# Nanobody variants against a Pseudomonas phage tail protein

Target, a phage tail protein from Pseudomonas: MSIFFAASTSGFYSEEIHGGAIPDDAVEITAEEHAALLSGQASGKLIARGADGRPALVDPLPPTDEEMAAVAKMKCDQLLSIATLRIAPLQDAIDLDEATATELASLKAWRQYRVAVNRVPEQQGYPGTIDWPRQPGDPQ

Starting nanobody, numbered sequentially along the chain: EVQLVESGGGQVETGGSLRLSCQASGSDFSLYSMAWFRQRPGKEREFVATIQAIGGSTTYGSSVKGRFTISRDNAKSTVYLQMNSLKPEDTAVYYCYALSLSSESWGQGTQVTVSS

A model of the two together, with the target as the first chain:
Amino acid sequence: MSIFFAASTSGFYSEEIHGGAIPDDAVEITAEEHAALLSGQASGKLIARGADGRPALVDPLPPTDEEMAAVAKMKCDQLLSIATLRIAPLQDAIDLDEATATELASLKAWRQYRVAVNRVPEQQGYPGTIDWPRQPGDPQ
Amino acid sequence: EVQLVESGGGQVETGGSLRLSCQASGSDFSLYSMAWFRQRPGKEREFVATIQAIGGSTTYGSSVKGRFTISRDNAKSTVYLQMNSLKPEDTAVYYCYALSLSSESWGQGTQVTVSS
């Protein structure tokens, strides 16, 4: 499979996915080059235009407060969704008069967690320093 | 962890449309909430759109709501951004972002240029 990098867009392309939409300035890179770039990206490097229009690894710029807030909100929303899924069947067991003592304790813990996650934006260090609530069931 | 490959950027006239793609490789894509961010010239990176892993609910930045649509195809491990009614102020580098409970990843960005 051929992989291409286009300096004009800083994007990677393949014929399978992009076909004729590959930019005219695209250069083919080897599978080894592509794997090395992905490995560097996984270790925290950024892929950028290098000399001759080929991709290169560079150090990332530090995130801004607005970027950190947007990422933090996305994480909050994800954690709220998970808590809601955990709570629903526990609440059903209570509503049906079938809840066990373990289920009652779990419901309380998950509801406390959901409240704490919803309050993350109110923390003094937000968004730069966040004390993430501990999920129920994690080791103490 | 996932690696993200963005594509579909380019130059388009005002009022035109583009579709950005971001293909993920690595872990189970269906566990990731996906987002698009952008950085306009001289501005800080800002939120554009997100689609949650659980339930697939979407949220949009106010400047793009009604014009942009985020969607995902779990079978292809791909998230899309359909951009319609493009304006010059939509000119930016667009970044794909993936978040799971244990990891986060950014793509390298793709340039979108909207000419008047």
């Amino acid at each position: 499979m051929s992989i291409f990098f286009a300096a004009s867009t800083s994007g990677f392309y393949s014929e399978e996915i992009h076909g004729g939409a590959i930019p005219d300035d695209a250069v083919e890179i080897t599978a080894e080059e592509h794997a090395a770039l992905l490995s560097g990206q996984a270790s925290g490097k950024l892929i950028a235009r290098g000399a001759d229009g080929r991709p290169a690894l560079v150090d990332p710029l530090p995130p801004t407060d607005e970027e950190m807030a947007a990422v933090a909100k996305m994480k909050c929303d994800q954690l709220l969704s998970i808590a809601t899924l955990r709570i629903a069947p526990l609440q059903d067991a209570i509503d049906l008069d079938e809840a066990t003592a373990t289920e009652l304790a779990s419901l309380k813990a998950w509801r406390q967690y959901r409240v704490a996650v919803n309050r993350v934006p109110e923390q003094q260090g937000y968004p730069g320093t966040i004390d993430w609530p501990r999920q129920p069931g994690d080791p103490q | 962890e996932v690696q993200l490959v963005e594509s579909g950027g380019g130059q388009v006239e005002t009022g035109g449309s583009l579709r950005l793609s971001c293909q993920a490789s690595g872990s189970d894509f269906s566990l990731y909430s996906m987002a698009w961010f952008r950085q306009r010239p001289g501005k800080e990176r800002e939120f554009v759109a997100t689609i949650q892993a659980i339930g697939g609910s979407t949220t949009y930045g106010s400047s793009v709501k009604g014009r942009f649509t985020i969607s995902r195809d779990n079978a292809k491990s791909t998230v899309y951004l359909q951009m319609n009614s493009l304006k010059p102020e939509d000119t930016a580098v667009y970044y794909c972002y993936a978040l799971s409970l244990s990891s986060e990843s950014w793509g390298q960005g793709t340039q979108v240029t909207v000419s008047s």

All structures and outcomes here are computed predictions about the interface, not measurements.

## Phenylalanine in place of Ser33, valine in place of Ile54

The binder's Ser33 in CDR1 grazes target Met74 and Gln78, while its Ile54 in CDR2 rests against the target's helical Ser81, Ile82 and Leu85. What follows from enlarging one and trimming the other?

Predicted affinity is lower, and no reliable pose emerges. Either replacement could be responsible.

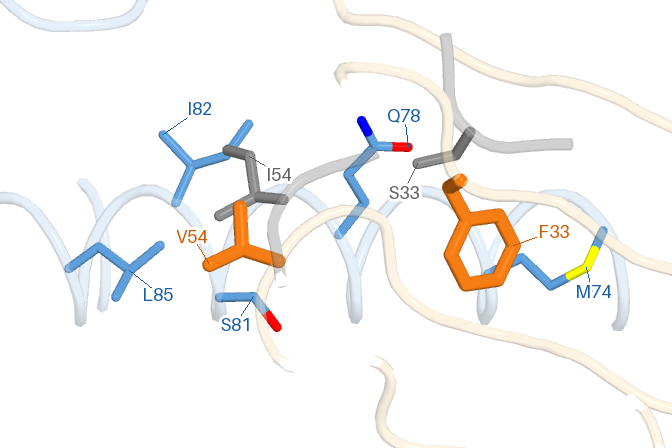
Phenylalanine in place of Ser33 and valine in place of Ile54, with old side chains gray, new ones orange, and target Met74, Gln78, Ser81, Ile82 and Leu85 blue. Each close-up shows one of several predicted models, with close polar atoms joined by dashes; only those that persist from model to model count as bonds in the text.

## Phenylalanine in place of Ile54, aspartate in place of Tyr97

Ile54 covers target Ser81, Ile82 and Leu85, and CDR3's Tyr97 lies against target Val71 and Met74. How do a ring and a negative charge fare here?

Predicted affinity is about the same, so the parent sequence stays. The nanobody docks differently, with Phe54 against target Leu46 and Asp97 hydrogen-bonded to target His18, which says little about tolerance at the original site.

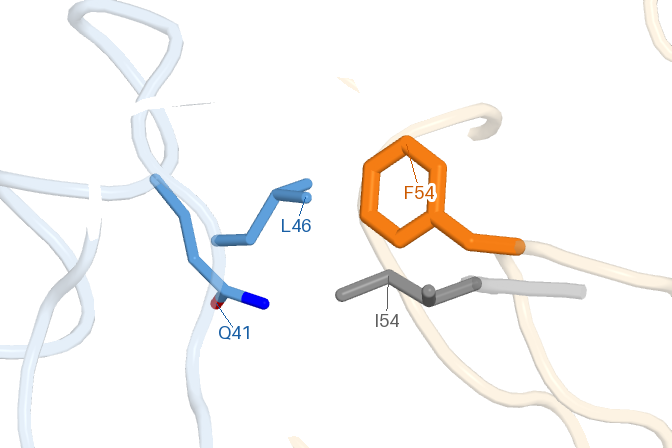
Phenylalanine in place of Ile54 near target Gln41 and Leu46, with the old binder overlaid on the new pose.

## Tyrosine in place of Ser100

Ser100 in CDR3 only brushes target Gln78. What does a large aromatic side chain do?

It is predicted to strengthen binding, and Tyr100 joins the parent sequence. The pose shifts, tyrosine lightly touches target Gln78 and Ile82, and binder Leu101 loses its packing against Ile82. These contacts do not explain the gain.

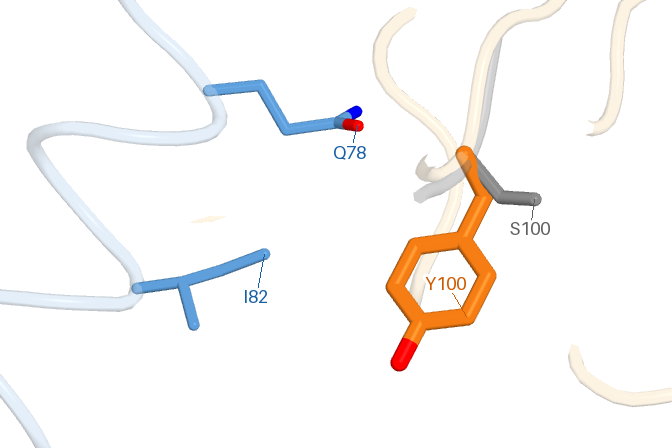
Tyrosine in place of Ser100 near target Gln78 and Ile82, with the old binder overlaid on the new pose.

## Methionine in place of Ile54, asparagine in place of Tyr100

Binder Ile54 meets target Ser81, Ile82 and Leu85, while Tyr100 skims target Gln78 and Ile82. How do a flexible chain and a small amide compare?

Predicted affinity is far lower, with no dependable pose. Losing isoleucine's branched shape, tyrosine's ring or both may be the cause.

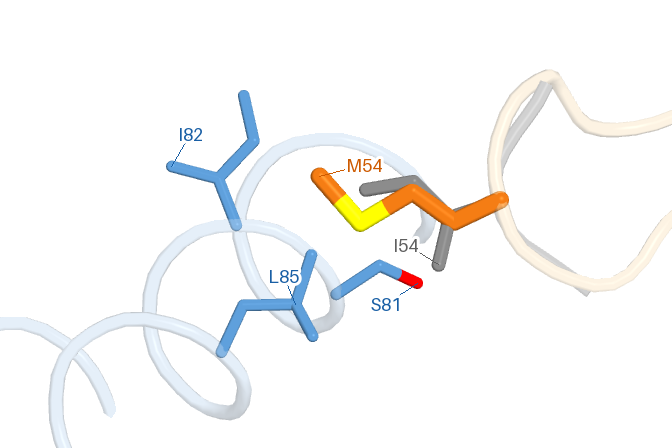
Methionine in place of Ile54, overlaid on the earlier pose beside target Ser81, Ile82 and Leu85.

## Leucine in place of Gln52

Gln52 in CDR2 leans on target Asp77. What happens when it becomes nonpolar?

The replacement is predicted to be harmful in this parent sequence. The pose is uncertain, leaving no contacts to explain why.

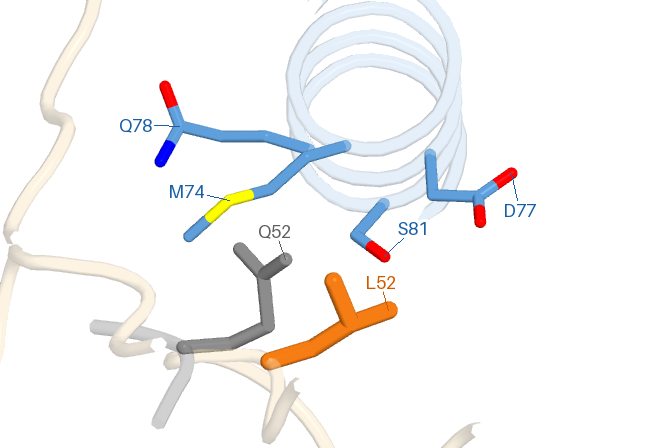
Leucine in place of Gln52, with target Met74, Asp77, Gln78 and Ser81.

## Serine in place of both Gln52 and Ile54

These CDR2 residues together cover target Asp77, Ser81, Ile82 and Leu85. What is the effect of making both small and polar?

The variant is expected to reduce affinity. Neither serine holds a steady contact, probably for lack of reach, although binder Phe37 gains packing against target Glu67 and binder Thr50 against target Met74.

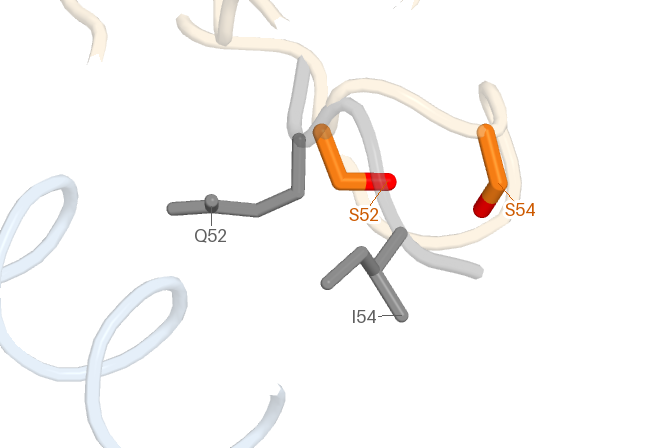
Serine in place of Gln52 and Ile54, with the old binder overlaid on the new pose.

## Isoleucine in place of Ser33, threonine in place of Ile54

Binder Ser33 now touches target Met74 and hydrogen-bonds to Gln78, while Ile54 covers target Ser81, Ile82 and Leu85. What if the two positions trade polarity?

Predicted affinity is much lower, and the nanobody cannot be placed reliably. A lost hydrogen bond and poorer hydrophobic packing are both plausible causes.

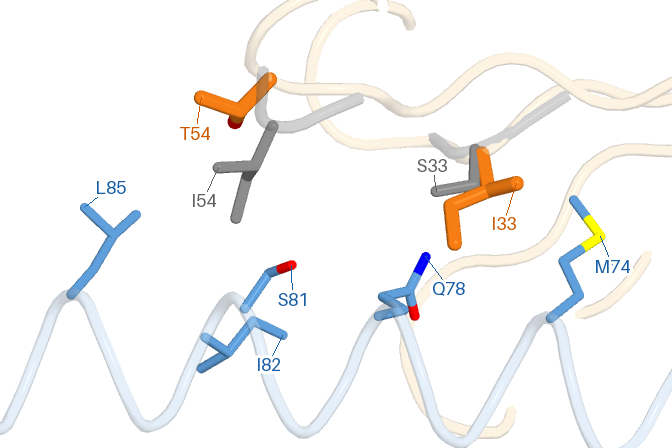
Isoleucine in place of Ser33 and threonine in place of Ile54, overlaid on the earlier pose beside target Met74, Gln78 and Ile82.

## Isoleucine in place of Leu99, leucine in place of Tyr100

CDR3's Leu99 nestles against target Met74 and Lys75 and makes a backbone hydrogen bond to Gln78. Its neighbor Tyr100 grazes target Gln78 and Ile82. How do other hydrophobic residues compare?

They are predicted to weaken binding greatly, and no convincing pose appears. Shape may matter here beyond hydrophobicity.

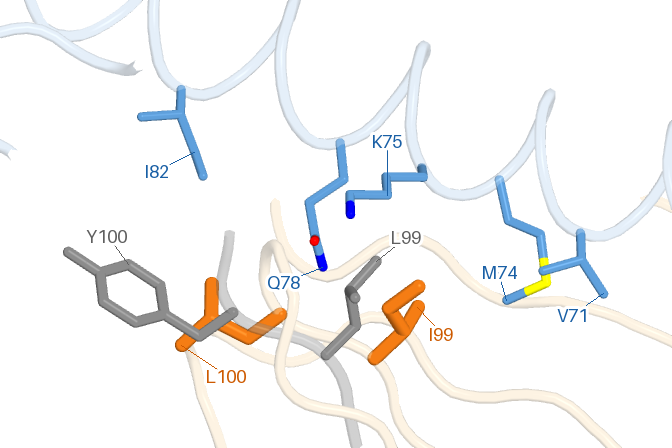
Isoleucine in place of Leu99 and leucine in place of Tyr100, with target Met74, Lys75, Gln78 and Ile82.

## Phenylalanine in place of Ile54, tyrosine in place of Leu101

Ile54 sits against target Ser81, Ile82 and Leu85, and CDR3's Leu101 makes a backbone hydrogen bond to target Gln78. What do two aromatic replacements do?

The pair is predicted to be very harmful. The rings may crowd the helix, but there is no trustworthy pose to confirm it.

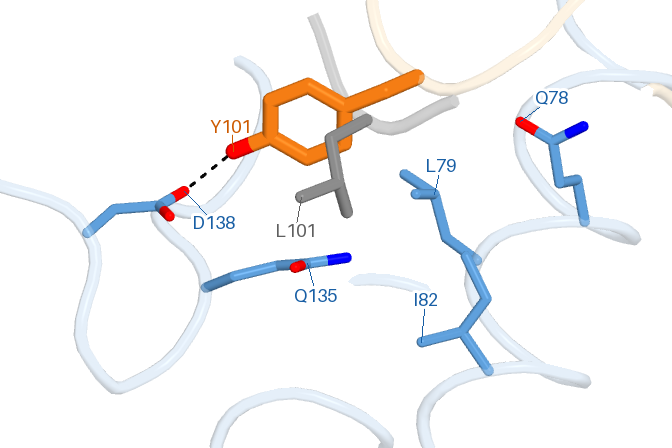
Tyrosine in place of Leu101, with target Gln78, Leu79, Ile82, Gln135 and Asp138.

## Serine in place of Met34, valine in place of Tyr100

CDR1's Met34 hardly reaches target Met74, and Tyr100 only skims target Gln78 and Ile82. Does shrinking them matter?

Predicted affinity is far lower, with the pose unresolved. Such light contacts do not explain this, though Met34 may support the nanobody's own core.

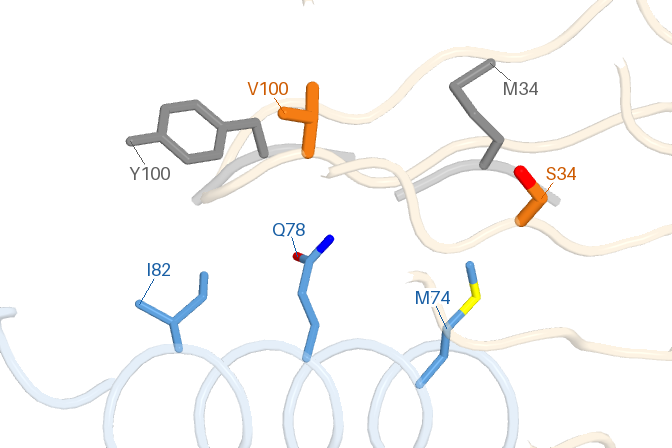
Serine in place of Met34 and valine in place of Tyr100, with target Met74, Gln78 and Ile82.

## Arginine in place of Thr50

Thr50 in CDR2 makes glancing contact with target Met74. How does a long, positive side chain fare?

On its own, it is expected to reduce affinity sharply. No reliable pose forms, perhaps because arginine fits poorly among its present neighbors.

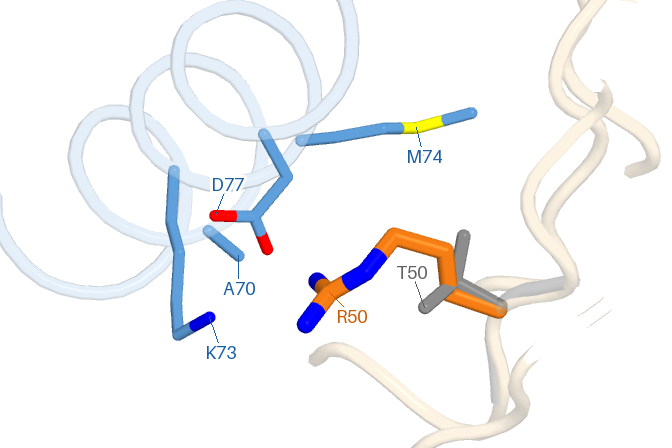
Arginine in place of Thr50, overlaid on the earlier pose beside target Ala70, Lys73, Met74 and Asp77.

## Phenylalanine in place of Leu99, serine in place of Tyr100

Binder Leu99 contacts target Met74, Lys75 and Gln78, while Tyr100 brushes target Gln78 and Ile82. What if the ring comes one position earlier?

Predicted affinity is much lower, and placement is uncertain. Since the starting nanobody docks with Ser100, suspicion falls on Phe99, though its effect is not isolated.

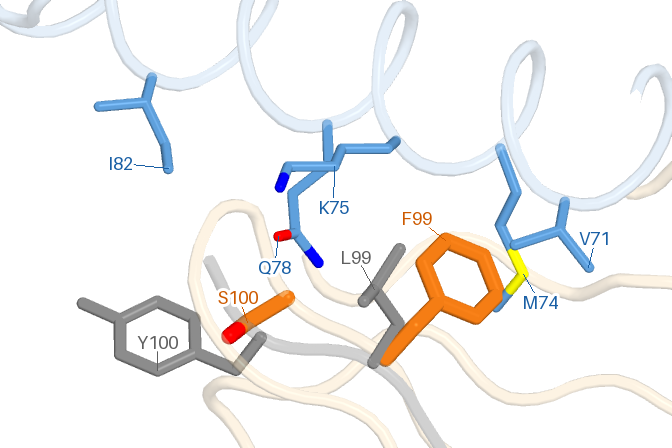
Phenylalanine in place of Leu99 and serine in place of Tyr100, overlaid on the earlier pose beside target Met74, Lys75 and Gln78.

## Arginine in place of Thr50, leucine in place of Gln52

Binder Thr50 grazes target Met74, and Gln52 rests on target Asp77. What happens when these two replacements come together?

The pair is expected to enhance affinity, although each is predicted to be harmful alone, and both enter the parent sequence. Arg50 lies against target Met74 and forms a salt bridge with Asp77, which Leu52 also touches. Leucine may help seat arginine against that negative charge. In the shifted pose, binder Gln3 and Val5 meet target Leu38 and Phe12, and binder Ser7 hydrogen-bonds to target His18.

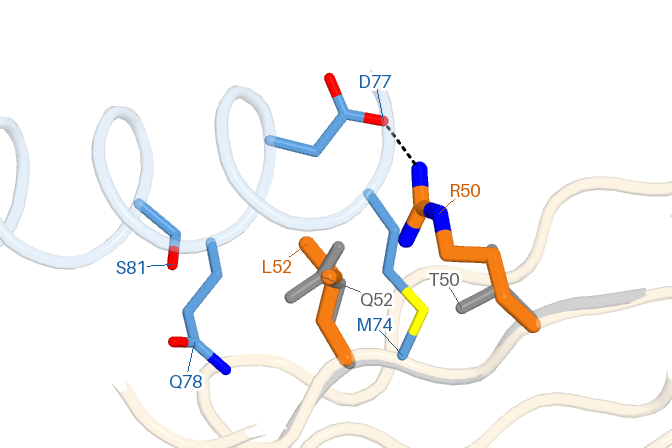
Arginine in place of Thr50 and leucine in place of Gln52 near target Met74 and Asp77, with the old binder overlaid on the new pose.

## Serine in place of Leu52, valine in place of Leu99

Binder Leu52 touches target Asp77, and Leu99 contacts target Met74, Lys75 and Gln78. What does shortening both do?

It is predicted to weaken binding severely, leaving no credible pose. The shorter side chains probably cover too little of the helix.

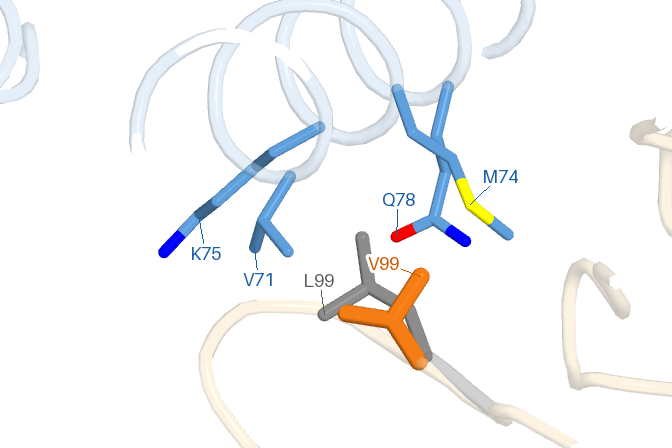
Valine in place of Leu99, overlaid on the earlier pose beside target Val71, Met74, Lys75 and Gln78.

## Arginine in place of Leu31, glycine in place of Ser103

CDR1's Leu31 just reaches target Gln78, and CDR3's Ser103 has no lasting target contact. Do such peripheral replacements register?

Predicted affinity is lower. Local contacts are unchanged, but binder Gln3, Val5 and Ser7 lose theirs, suggesting an indirect effect.

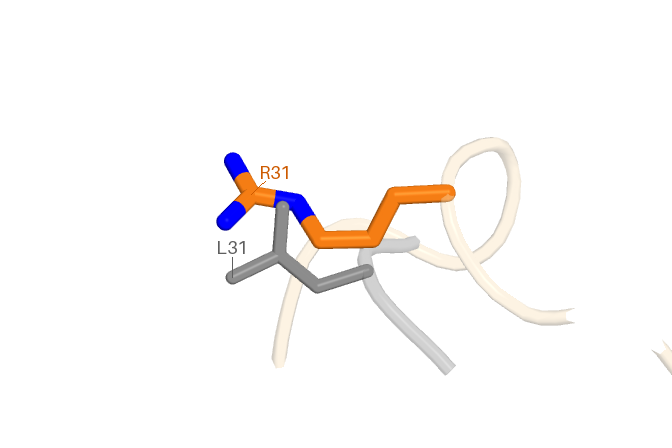
Arginine in place of the binder's Leu31.

## Methionine in place of Leu52, phenylalanine in place of Tyr97

Binder Leu52 meets target Asp77, and Tyr97 covers target Val71 and Met74. What comes of an unbranched chain and a ring without its hydroxyl?

The pair is predicted to be helpful and is carried forward. Met52 spans target Met74, Asp77 and Gln78, while Phe97 keeps tyrosine's contacts. Binder Phe37 gains target Glu67, though Ser7 loses its hydrogen bond and Arg50 nears the target's positive Lys73. Broader packing may explain the gain, but neither replacement is tested alone.

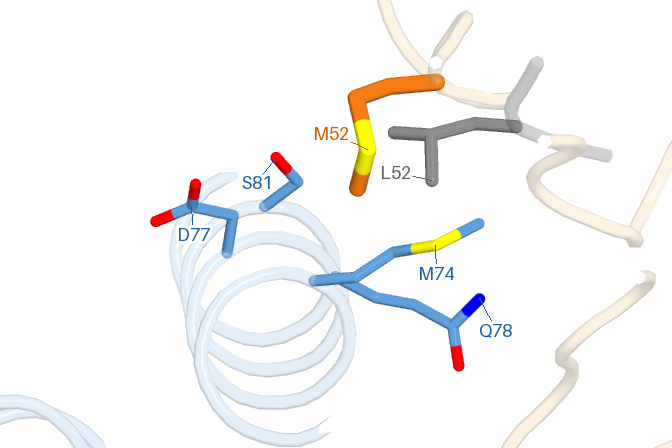
Methionine in place of Leu52, with target Met74, Asp77, Gln78 and Ser81.

## Serine in place of Met52, tyrosine in place of Ile54

Binder Met52 covers target Met74, Asp77 and Gln78, and Ile54 covers target Ser81, Ile82 and Leu85. What if one shrinks and the other grows?

Predicted affinity is far lower. Neither new residue holds a contact, and binder Phe37, Arg50 and Leu101 each lose one, suggesting that the wider interface loosens.

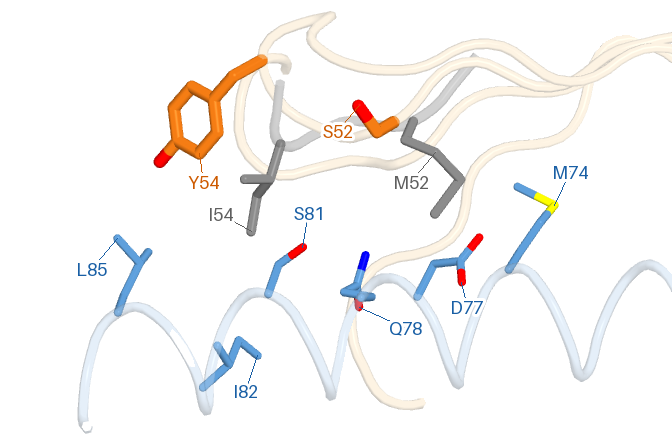
Serine in place of Met52 and tyrosine in place of Ile54, with target Met74, Asp77, Ile82 and Leu85.

## Valine in place of Ile54, lysine in place of Glu104

Ile54 lies against target Ser81, Ile82 and Leu85, and CDR3's Glu104 grazes target Val71. How do one carbon fewer and a reversed charge fare?

They are expected to reduce affinity. Lys104 still grazes Val71, but Val54 has no steady contact, perhaps being too short. Binder Arg45, Met52 and Leu101 also each lose a contact.

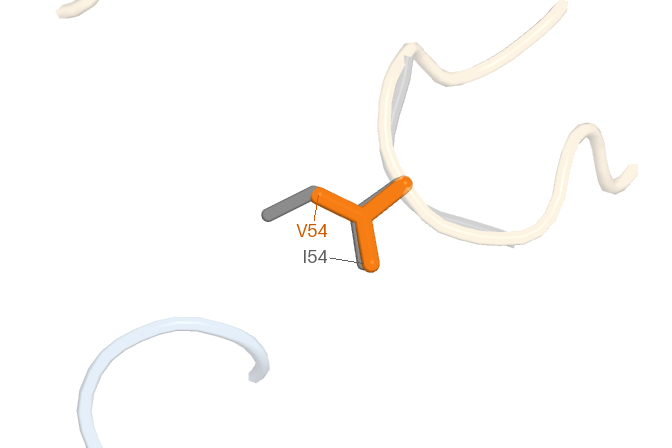
Valine in place of Ile54, with the old binder overlaid on the new pose.

## What this target wants from a binder

The best design carries Arg50, Met52, Phe97 and Tyr100. Its predicted affinity is far higher than the starting nanobody's, and its interface is modelled with moderate confidence.

Final sequence: EVQLVESGGGQVETGGSLRLSCQASGSDFSLYSMAWFRQRPGKEREFVARIMAIGGSTTYGSSVKGRFTISRDNAKSTVYLQMNSLKPEDTAVYYCFALYLSSESWGQGTQVTVSS

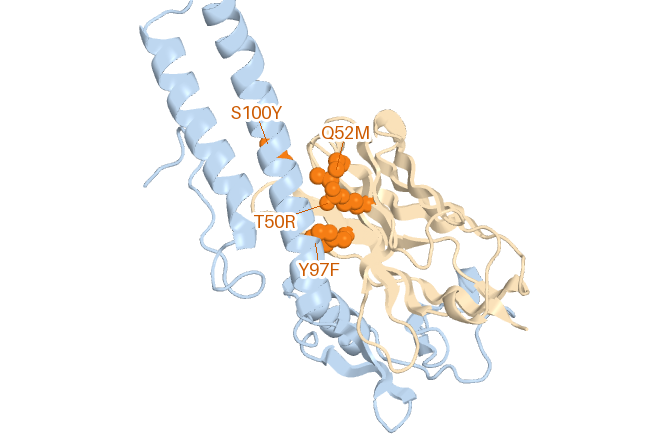
The final complex, with the target pale blue, the binder pale orange and side chains that differ from the start as orange spheres.

The predictions favor hydrophobic cover along the target's helical face: binder Phe97 and Leu99 around target Val71, Met74 and Lys75, flexible Met52 across target Met74, Asp77 and Gln78, and branched Ile54 against target Ser81, Ile82 and Leu85. They also favor tyrosine at binder position 100, despite its light contacts.

Polar contacts complete the modelled interface. Target Gln78 hydrogen-bonds with the binder's small Ser33 and has backbone hydrogen bonds with Leu99 and Leu101. Binder Arg45 and Arg50 pair with target Glu67 and Asp77, though Arg50 is favored only alongside leucine or methionine at position 52.

The predictions argue against serine at binder position 52, Arg50 beside Gln52, and replacing Ser33, Ile54, Leu99 or Tyr100, although most of that evidence comes from paired replacements.